# Nanobody substitutions against a DUF302 domain-containing protein

The target was a DUF302 domain-containing protein from unclassified Gammaproteobacteria.

Target sequence: MLFCLLPNSVLAENIDAQFKPLKTGGAWVYSVKAEFDDVKDSVVEAIESRGMVISYVSHAESMLARTASTIGGKVVYSDAEVLLFCKANLAHRLVEANPHNLVLCPYAMSVYALADEPARIYVGIRAPQTKVAEYRAVHDLLVGVIVEALAEQ

Starting nanobody, numbered sequentially along the chain: QVQLQESGGGLVQPGGSLRLSCAASGRGFSVYALGWFRQAPGKGREFVASISWLDGTTDYTDSVKGRFTISRDNAKNTMYLQMNNLKPEDTATYYCARSRRSYPSRLEEEYRHWGQGTQVTVSS

Structure prediction before any mutation:
Amino acid sequence: MLFCLLPNSVLAENIDAQFKPLKTGGAWVYSVKAEFDDVKDSVVEAIESRGMVISYVSHAESMLARTASTIGGKVVYSDAEVLLFCKANLAHRLVEANPHNLVLCPYAMSVYALADEPARIYVGIRAPQTKVAEYRAVHDLLVGVIVEALAEQ
Amino acid sequence: QVQLQESGGGLVQPGGSLRLSCAASGRGFSVYALGWFRQAPGKGREFVASISWLDGTTDYTDSVKGRFTISRDNAKNTMYLQMNNLKPEDTATYYCARSRRSYPSRLEEEYRHWGQGTQVTVSS
């Protein structure tokens, strides 16, 4: 019986395919085949298990859908939300190093699906701020959230 | 998996009170709103009240304002509906549900997860 090889092989392929971001337009974007609500729930849990509180949720697909017909816009997303959150100790380090680093908090994590492929769920963050040394810990935290959430799929 | 289970329904006289509970299980509740809907025999399901898990904001249909109070206990992942001064027209099956939105919504189609319902009967 080769059940250990089968589960490990399947998990290894999904992890490799899921955990290498597409780097595009100033973003790092990860994806997985799953249900939107399942990915969102896993992202929220991964954020909260790290002691962070989500302060705001932008319902971007609803806002864009409301205005699409008025401006002749295309419906791009079947679902699109942006979660805003912060980690207090990292936020203090950022602004104590330079008070103008406030722009780097709160963190934004997008969870979305495209209208033409609703079964593929994207999780995106901004590309890392390599010119701000204190941001490395923030970026690592955000990647950790994404990796945990996608691994549960 | 999201599961919602109502309890606390029953038979009560007009002017009486009941407290409904909705025990929720699953992940990610902090960014959702939960709500109560009701359905009387031969009628469509109608909005009663909703509360955001995110910020505690509430909304009520007009016919229950001042009589019903929705609340939450985030530690127990449980929503409550305190129903006071009950009237025969409150007789219905009461359902709890979880919205895809973080804010209170009256729109049934925005609720993607539903409980099985609990019967409330207001009769002499």

All structures and changes in binding described here came from computation, and none was measured.

## Trial 1: T to S at position 57, Y to R at position 103

The binder's T57, in CDR2, had no lasting contact with the target, while Y103, in CDR3, rested against the target's H59. Following these substitutions, the complex was predicted to be less stable, and the starting design was kept.

S57 stayed out of contact. R103 hydrogen-bonded to the target's Y56 instead of lying against H59, and the binder's R101 gained a hydrogen bond to S62. The new bonds may not have repaid the lost packing, though either substitution could have been responsible.

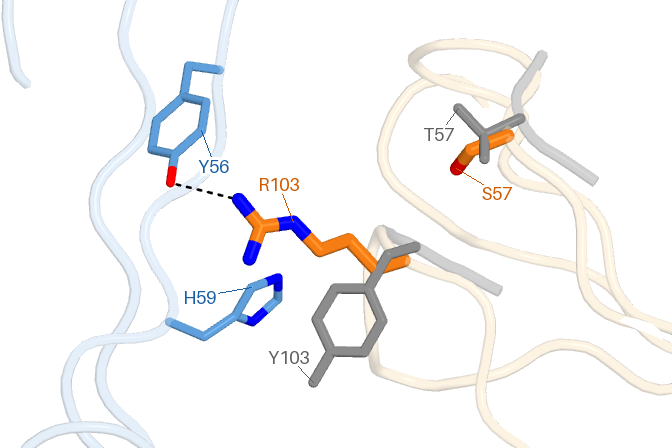
Y to R at position 103 and T to S at position 57 near target Y56 and H59, with old side chains gray, new ones orange and target residues blue. These views use one predicted model apiece and draw its polar contacts as dashes; the text counts only contacts that most of the models share.

## Trial 2: V to D at position 31, Y to E at position 32

In CDR1, V31 sat against the target's V44, I54 and V57, and Y32 lay along K40 and D41, hydrogen-bonding to the latter. Carrying these substitutions, the binder was predicted to interact far more weakly than the starting design, which remained the best design so far.

The variant could not be placed reliably on the target. Putting one carboxylate against a hydrophobic patch and another beside D41 was probably costly in both burial and repulsion.

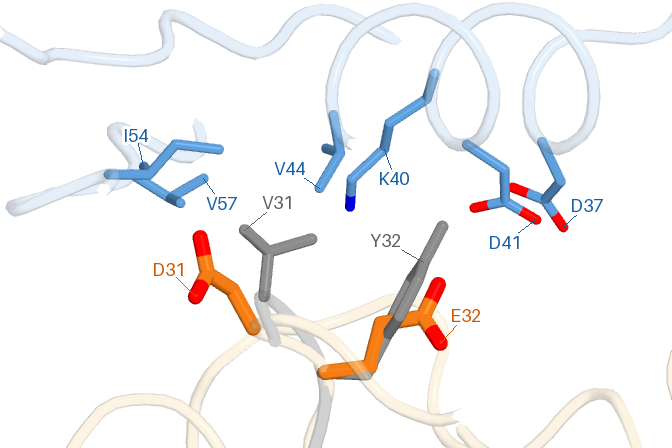
V to D at position 31 and Y to E at position 32, overlaid on the earlier pose, with target D37, K40, D41, V44, I54 and V57.

## Trial 3: T to S at position 57, S to P at position 99

Neither T57 nor the CDR3 residue S99 touched the target consistently. When both were replaced, contact with the target was expected to strengthen, and this became the best design so far.

The new residues made no regular contacts either, but their CDR3 neighbours rearranged. R98 gained a salt bridge to the target's D37, and R101 reached D79 and the backbone of S78. R100 lost its salt bridge to E61, while S102 lost its packing against V57 and its backbone hydrogen bond to H59. Proline restricts the backbone and may have steered the loop's arginines toward acidic partners, although its effect was not separated from that of S57.

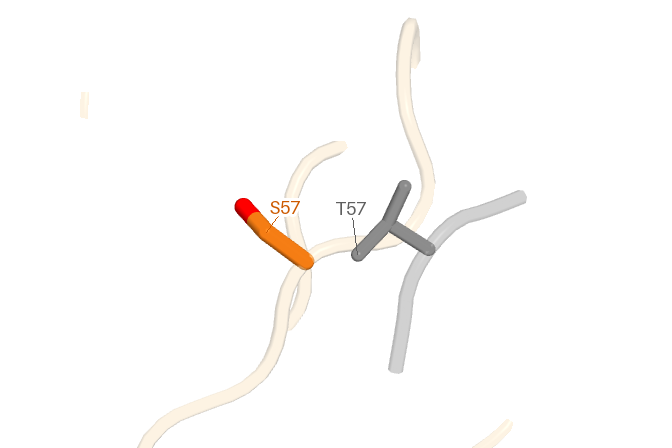
T to S at position 57, with no target residue close enough to be drawn.

## Trial 4: R to K at position 27, E to S at position 109

R27, in CDR1, hydrogen-bonded to the target's S42, leaned on E45 and formed a salt bridge with E152. E109, in CDR3, had no regular partner. Following these substitutions, the modelled complex was more stable, and both were carried forward.

K27 kept the E45 and E152 contacts and lay against D41, giving up the bond to S42. S109 remained out of contact. Removing a negative charge may have helped on so acidic a surface, but the contacts alone did not explain the gain.

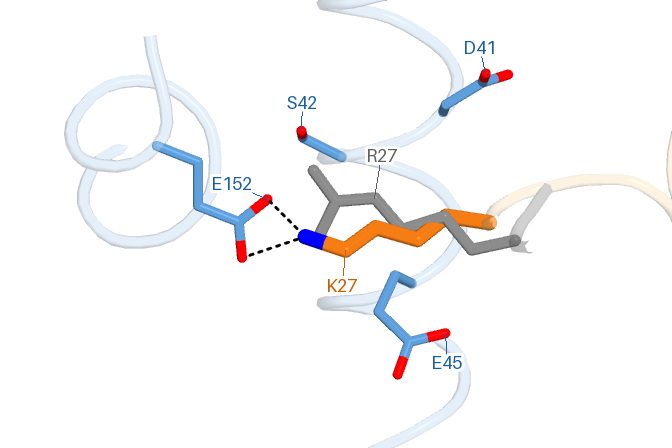
R to K at position 27, with target D41, S42, E45 and E152.

## Trial 5: S to A at position 30, Y to N at position 32

The binder's S30 hydrogen-bonded to the target's E48, and Y32 still lay across K40 and D41. Carrying this pair, the binder formed a far weaker computed interaction than the best design so far, and the pair was dropped.

No dependable binding arrangement emerged. Alanine lacks the hydroxyl that met E48, and asparagine has neither the reach nor the broad face of tyrosine, so either loss could have loosened CDR1.

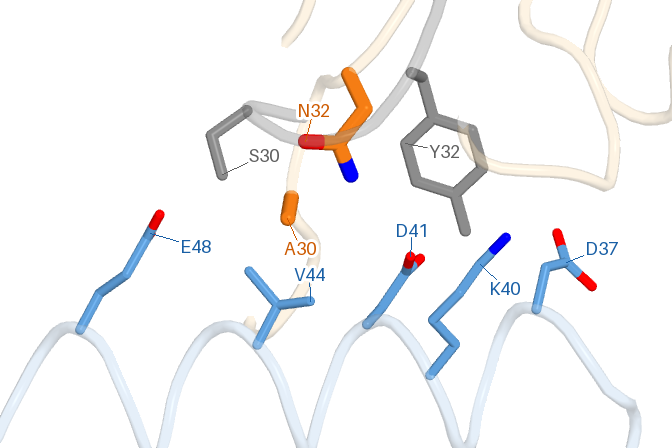
Y to N at position 32 and S to A at position 30, overlaid on the earlier pose, with target D37, K40, D41, V44 and E48.

## Trial 6: G to M at position 28, H to F at position 113

G28, in CDR1, only grazed the target's D41 and V44, while H113, in CDR3, hydrogen-bonded to D37. When these substitutions were applied, contact was predicted to weaken greatly, so neither was kept.

The variant's position on the target was uncertain. Methionine may have crowded a close approach or disturbed a turn that needed glycine, and phenylalanine could not supply the hydrogen bond to D37.

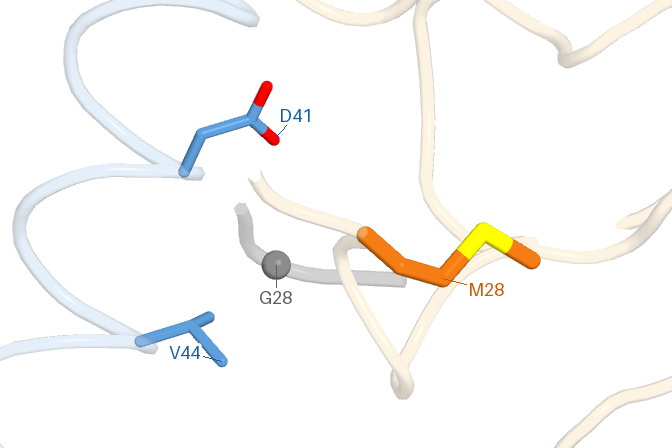
G to M at position 28, overlaid on the earlier pose, with target D41 and V44.

## Trial 7: Y to K at position 32, L to V at position 54

Y32 contacted the target's K40 and D41, and the binder's L54, in CDR2, brushed the target's I54. Following these substitutions, the complex was computed to be far less stable, and the best design so far stood.

There was no trustworthy structure to inspect. Lysine might have paired with D41, but it would also have sat beside K40 and lacked a ring to pack with. With acidic, neutral and basic replacements all faring badly, the tyrosine itself seemed important, although the shorter V54 may have contributed here.

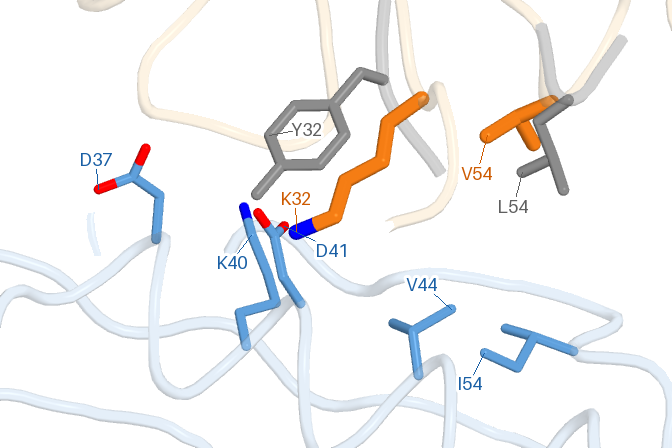
Y to K at position 32 and L to V at position 54, overlaid on the earlier pose, with target D37, K40, D41, V44 and I54.

## Trial 8: R to H at position 101, R to F at position 112

In CDR3, R101 formed salt bridges with the target's E61 and D79 and hydrogen-bonded to the backbone of S78. R112 lay against E35 and D37 and paired with the charges of D37 and D38. Carrying these substitutions, the binder was expected to hold the target far more weakly than the best design so far, and they were discarded.

The prediction did not settle on a clear binding mode. Histidine is shorter and mostly neutral, and phenylalanine is nonpolar, so the pair probably gave up charge pairing at both acidic clusters.

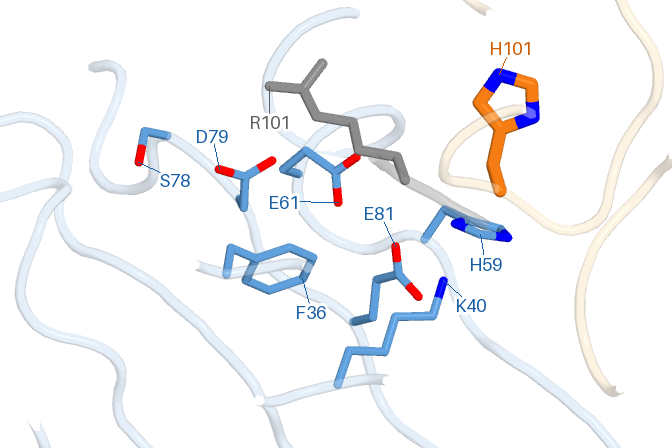
R to H at position 101, with target F36, K40, H59, E61, S78, D79 and E81.

## Trial 9: K to R at position 27, L to M at position 34

K27 lay against the target's D41 and E45 and formed a salt bridge with E152, whereas L34, also in CDR1, made no sustained contact. When these substitutions were applied, predicted contact persisted about unchanged, and the best design so far kept K27 and L34.

R27 recovered its bond to S42 and retained E45 and E152, while M34 stayed off the interface. Either long, positive side chain seemed to suit position 27. That hinted that S109 drove the gain in trial 4, though M34 clouded the comparison.

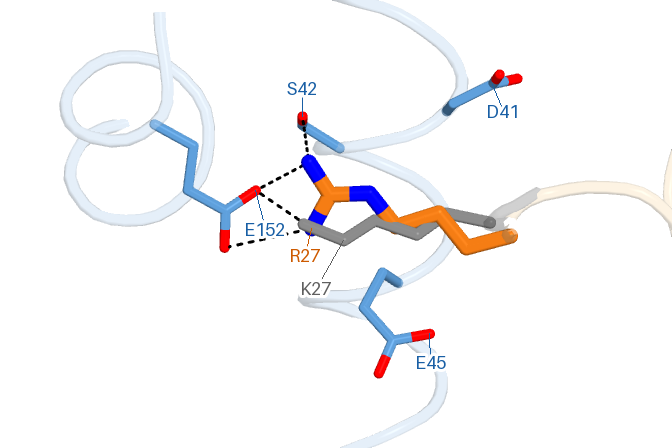
K to R at position 27, with target D41, S42, E45 and E152.

## Trial 10: Y to S at position 32, R to N at position 101

Y32 covered the target's K40 and D41, and R101 engaged E61, D79 and the S78 backbone. Following these substitutions, the predicted complex was much less stable, and neither went forward.

The binder could not be positioned with any certainty. Serine and asparagine can both hydrogen-bond, but they probably fell short of the old partners, and they offered neither a ring nor a charge.

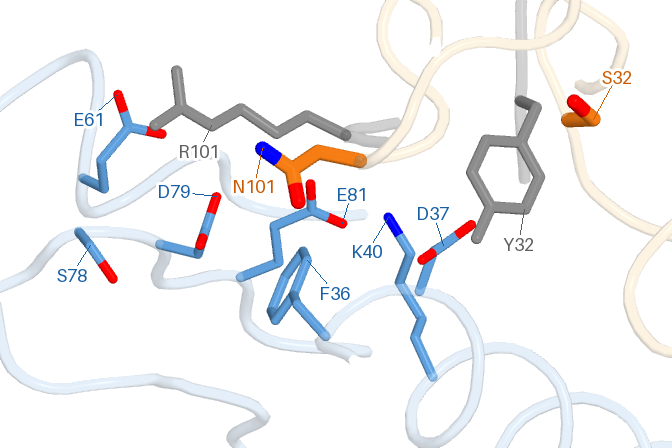
R to N at position 101 and Y to S at position 32, overlaid on the earlier pose, with target F36, D37, K40, E61, S78, D79 and E81.

## Trial 11: F to L at position 29, Y to R at position 103

F29, in CDR1, had no consistent target contact, and Y103 now rested against the target's H59 and S62. Carrying these substitutions, the binder formed a stronger predicted interaction and became the best design so far.

L29 stayed out of contact. R103 preserved the packing against H59 and S62, and the binder's S102 regained V57. In trial 1, before P99 and the other retained substitutions, the same arginine had left H59 for Y56. Its value may therefore have depended on the shape of the loop, or the gain may have come from L29 adjusting CDR1 from within.

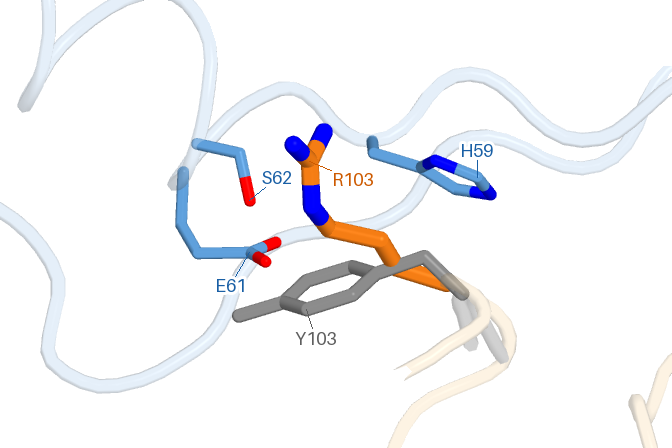
Y to R at position 103, with target H59, E61 and S62.

## Trial 12: R to K at position 100, H to Y at position 113

R100, in CDR3, lay against the target's D37, made a backbone hydrogen bond with K40 and formed a salt bridge with D79. H113 hydrogen-bonded to D37. When these substitutions were applied, contact was expected to weaken, so both were set aside.

K100 kept those contacts and added F36, and the binder's Y32 gained a hydrogen bond to K40. However, Y113 merely skimmed D37 and D38, and S102 lost V57. The missing bond to D37 was a plausible cause, consistent with the phenylalanine in trial 6, though K100 could not be cleared.

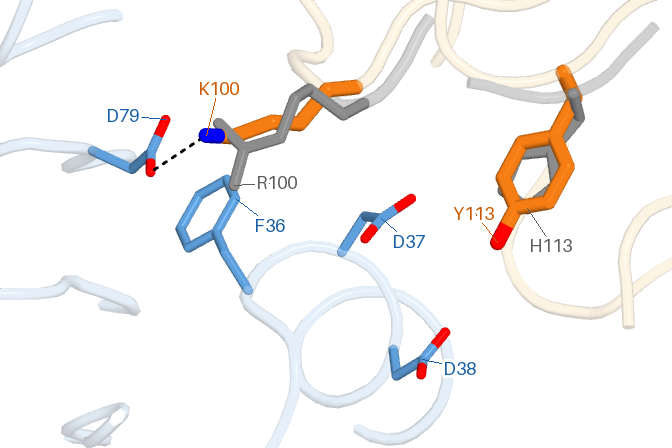
R to K at position 100 and H to Y at position 113, with target F36, D37, D38 and D79.

## Trial 13: R to Y at position 98, S to G at position 102

In CDR3, R98 formed salt bridges with the target's D37 and D41. S102 touched V57 and hydrogen-bonded to K40 and E81, with a backbone bond to E81 as well. Following these substitutions, the modelled complex was far less stable, and the best design so far was unchanged.

No reliable pose was found. Tyrosine could not replace the charge between the aspartates, and glycine removed a hydroxyl and may have made the loop too flexible.

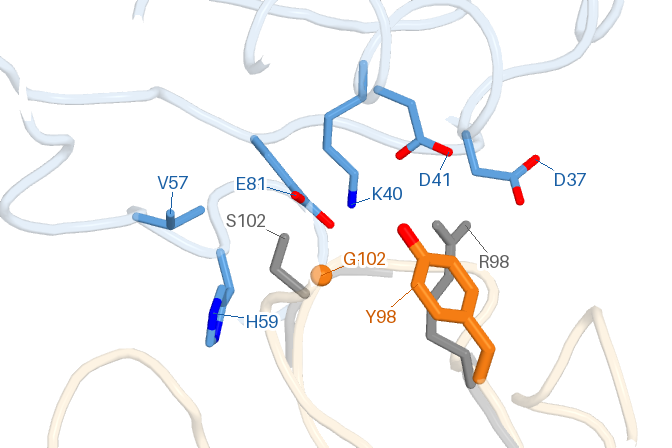
S to G at position 102 and R to Y at position 98, overlaid on the earlier pose, with target D37, K40, D41, V57, H59 and E81.

## Trial 14: S to V at position 30, S to L at position 102

S30 hydrogen-bonded to the target's E48, and S102 to K40 and E81 beside V57. Carrying these substitutions, the binder was predicted to interact far more weakly than the best design so far, and they were not retained.

Its placement was too uncertain for contacts to be read. Both substitutions put hydrocarbon where a hydroxyl had faced charged residues. Alanine at position 30 and glycine at 102 had also been in poor variants, so losing the hydroxyls was a more consistent explanation than added bulk.

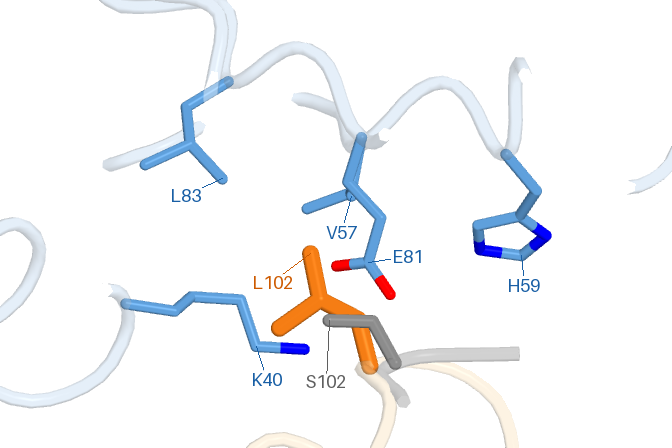
S to L at position 102, overlaid on the earlier pose, with target K40, V57, H59, E81 and L83.

## Trial 15: P to G at position 104, R to T at position 112

P104, in CDR3, lightly touched the target's H59, and R112 lay along E35 and D37 with salt bridges to D37 and D38. When these substitutions were applied, computed contact weakened, and neither was kept.

G104 made no lasting contact, and T112 offered only a hydrogen bond to D37. Elsewhere, the binder's S102 lost V57, R103 lost S62 and H113 lost its bond to D37. The missing charge and a slacker loop could each have contributed.

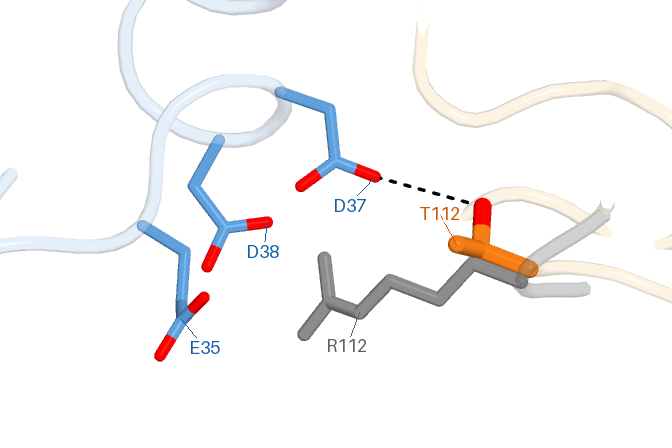
R to T at position 112, with target E35, D37 and D38.

## The final design

The best design overall came from trial 11 and was predicted to bind far better than the start, with a confidently modelled interface. It carried R to K at position 27, F to L at position 29, T to S at position 57, S to P at position 99, Y to R at position 103 and E to S at position 109. Only K27 and R103 among these contacted the target, so some of the gain was probably indirect.

Final sequence: QVQLQESGGGLVQPGGSLRLSCAASGKGLSVYALGWFRQAPGKGREFVASISWLDGSTDYTDSVKGRFTISRDNAKNTMYLQMNNLKPEDTATYYCARPRRSRPSRLESEYRHWGQGTQVTVSS

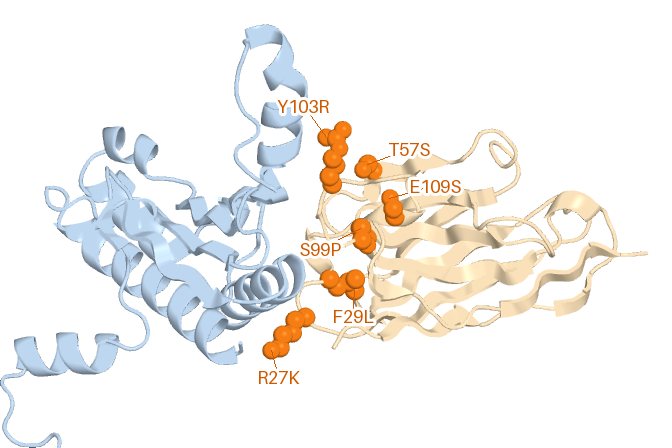
The whole final complex, with the target pale blue, the binder pale orange and side chains that differ from the start as orange spheres.

## What the target wanted from a binder

The predictions favored long, positive side chains against this largely acidic surface. In CDR3, that meant R98 at the target's D37 and D41, R100 at D79, R101 at E61 and D79, and R112 at D37 and D38. In CDR1, either lysine or arginine at position 27 served E45 and E152.

Between those charges, the predictions favored more specific fits: V31 against the target's V44, I54 and V57, the ring of Y32 over K40 and D41, S30 at E48, S102 at K40 and E81, and H113 at D37. R103 suited H59 and S62 in the loop containing P99.

They disfavored variants that made positions 31 and 32 acidic, removed the tyrosine or the contacting serine hydroxyls, neutralized the CDR3 arginines, enlarged G28, or replaced H113 with a larger ring. Because substitutions always came in pairs, each single-position preference remained an inference.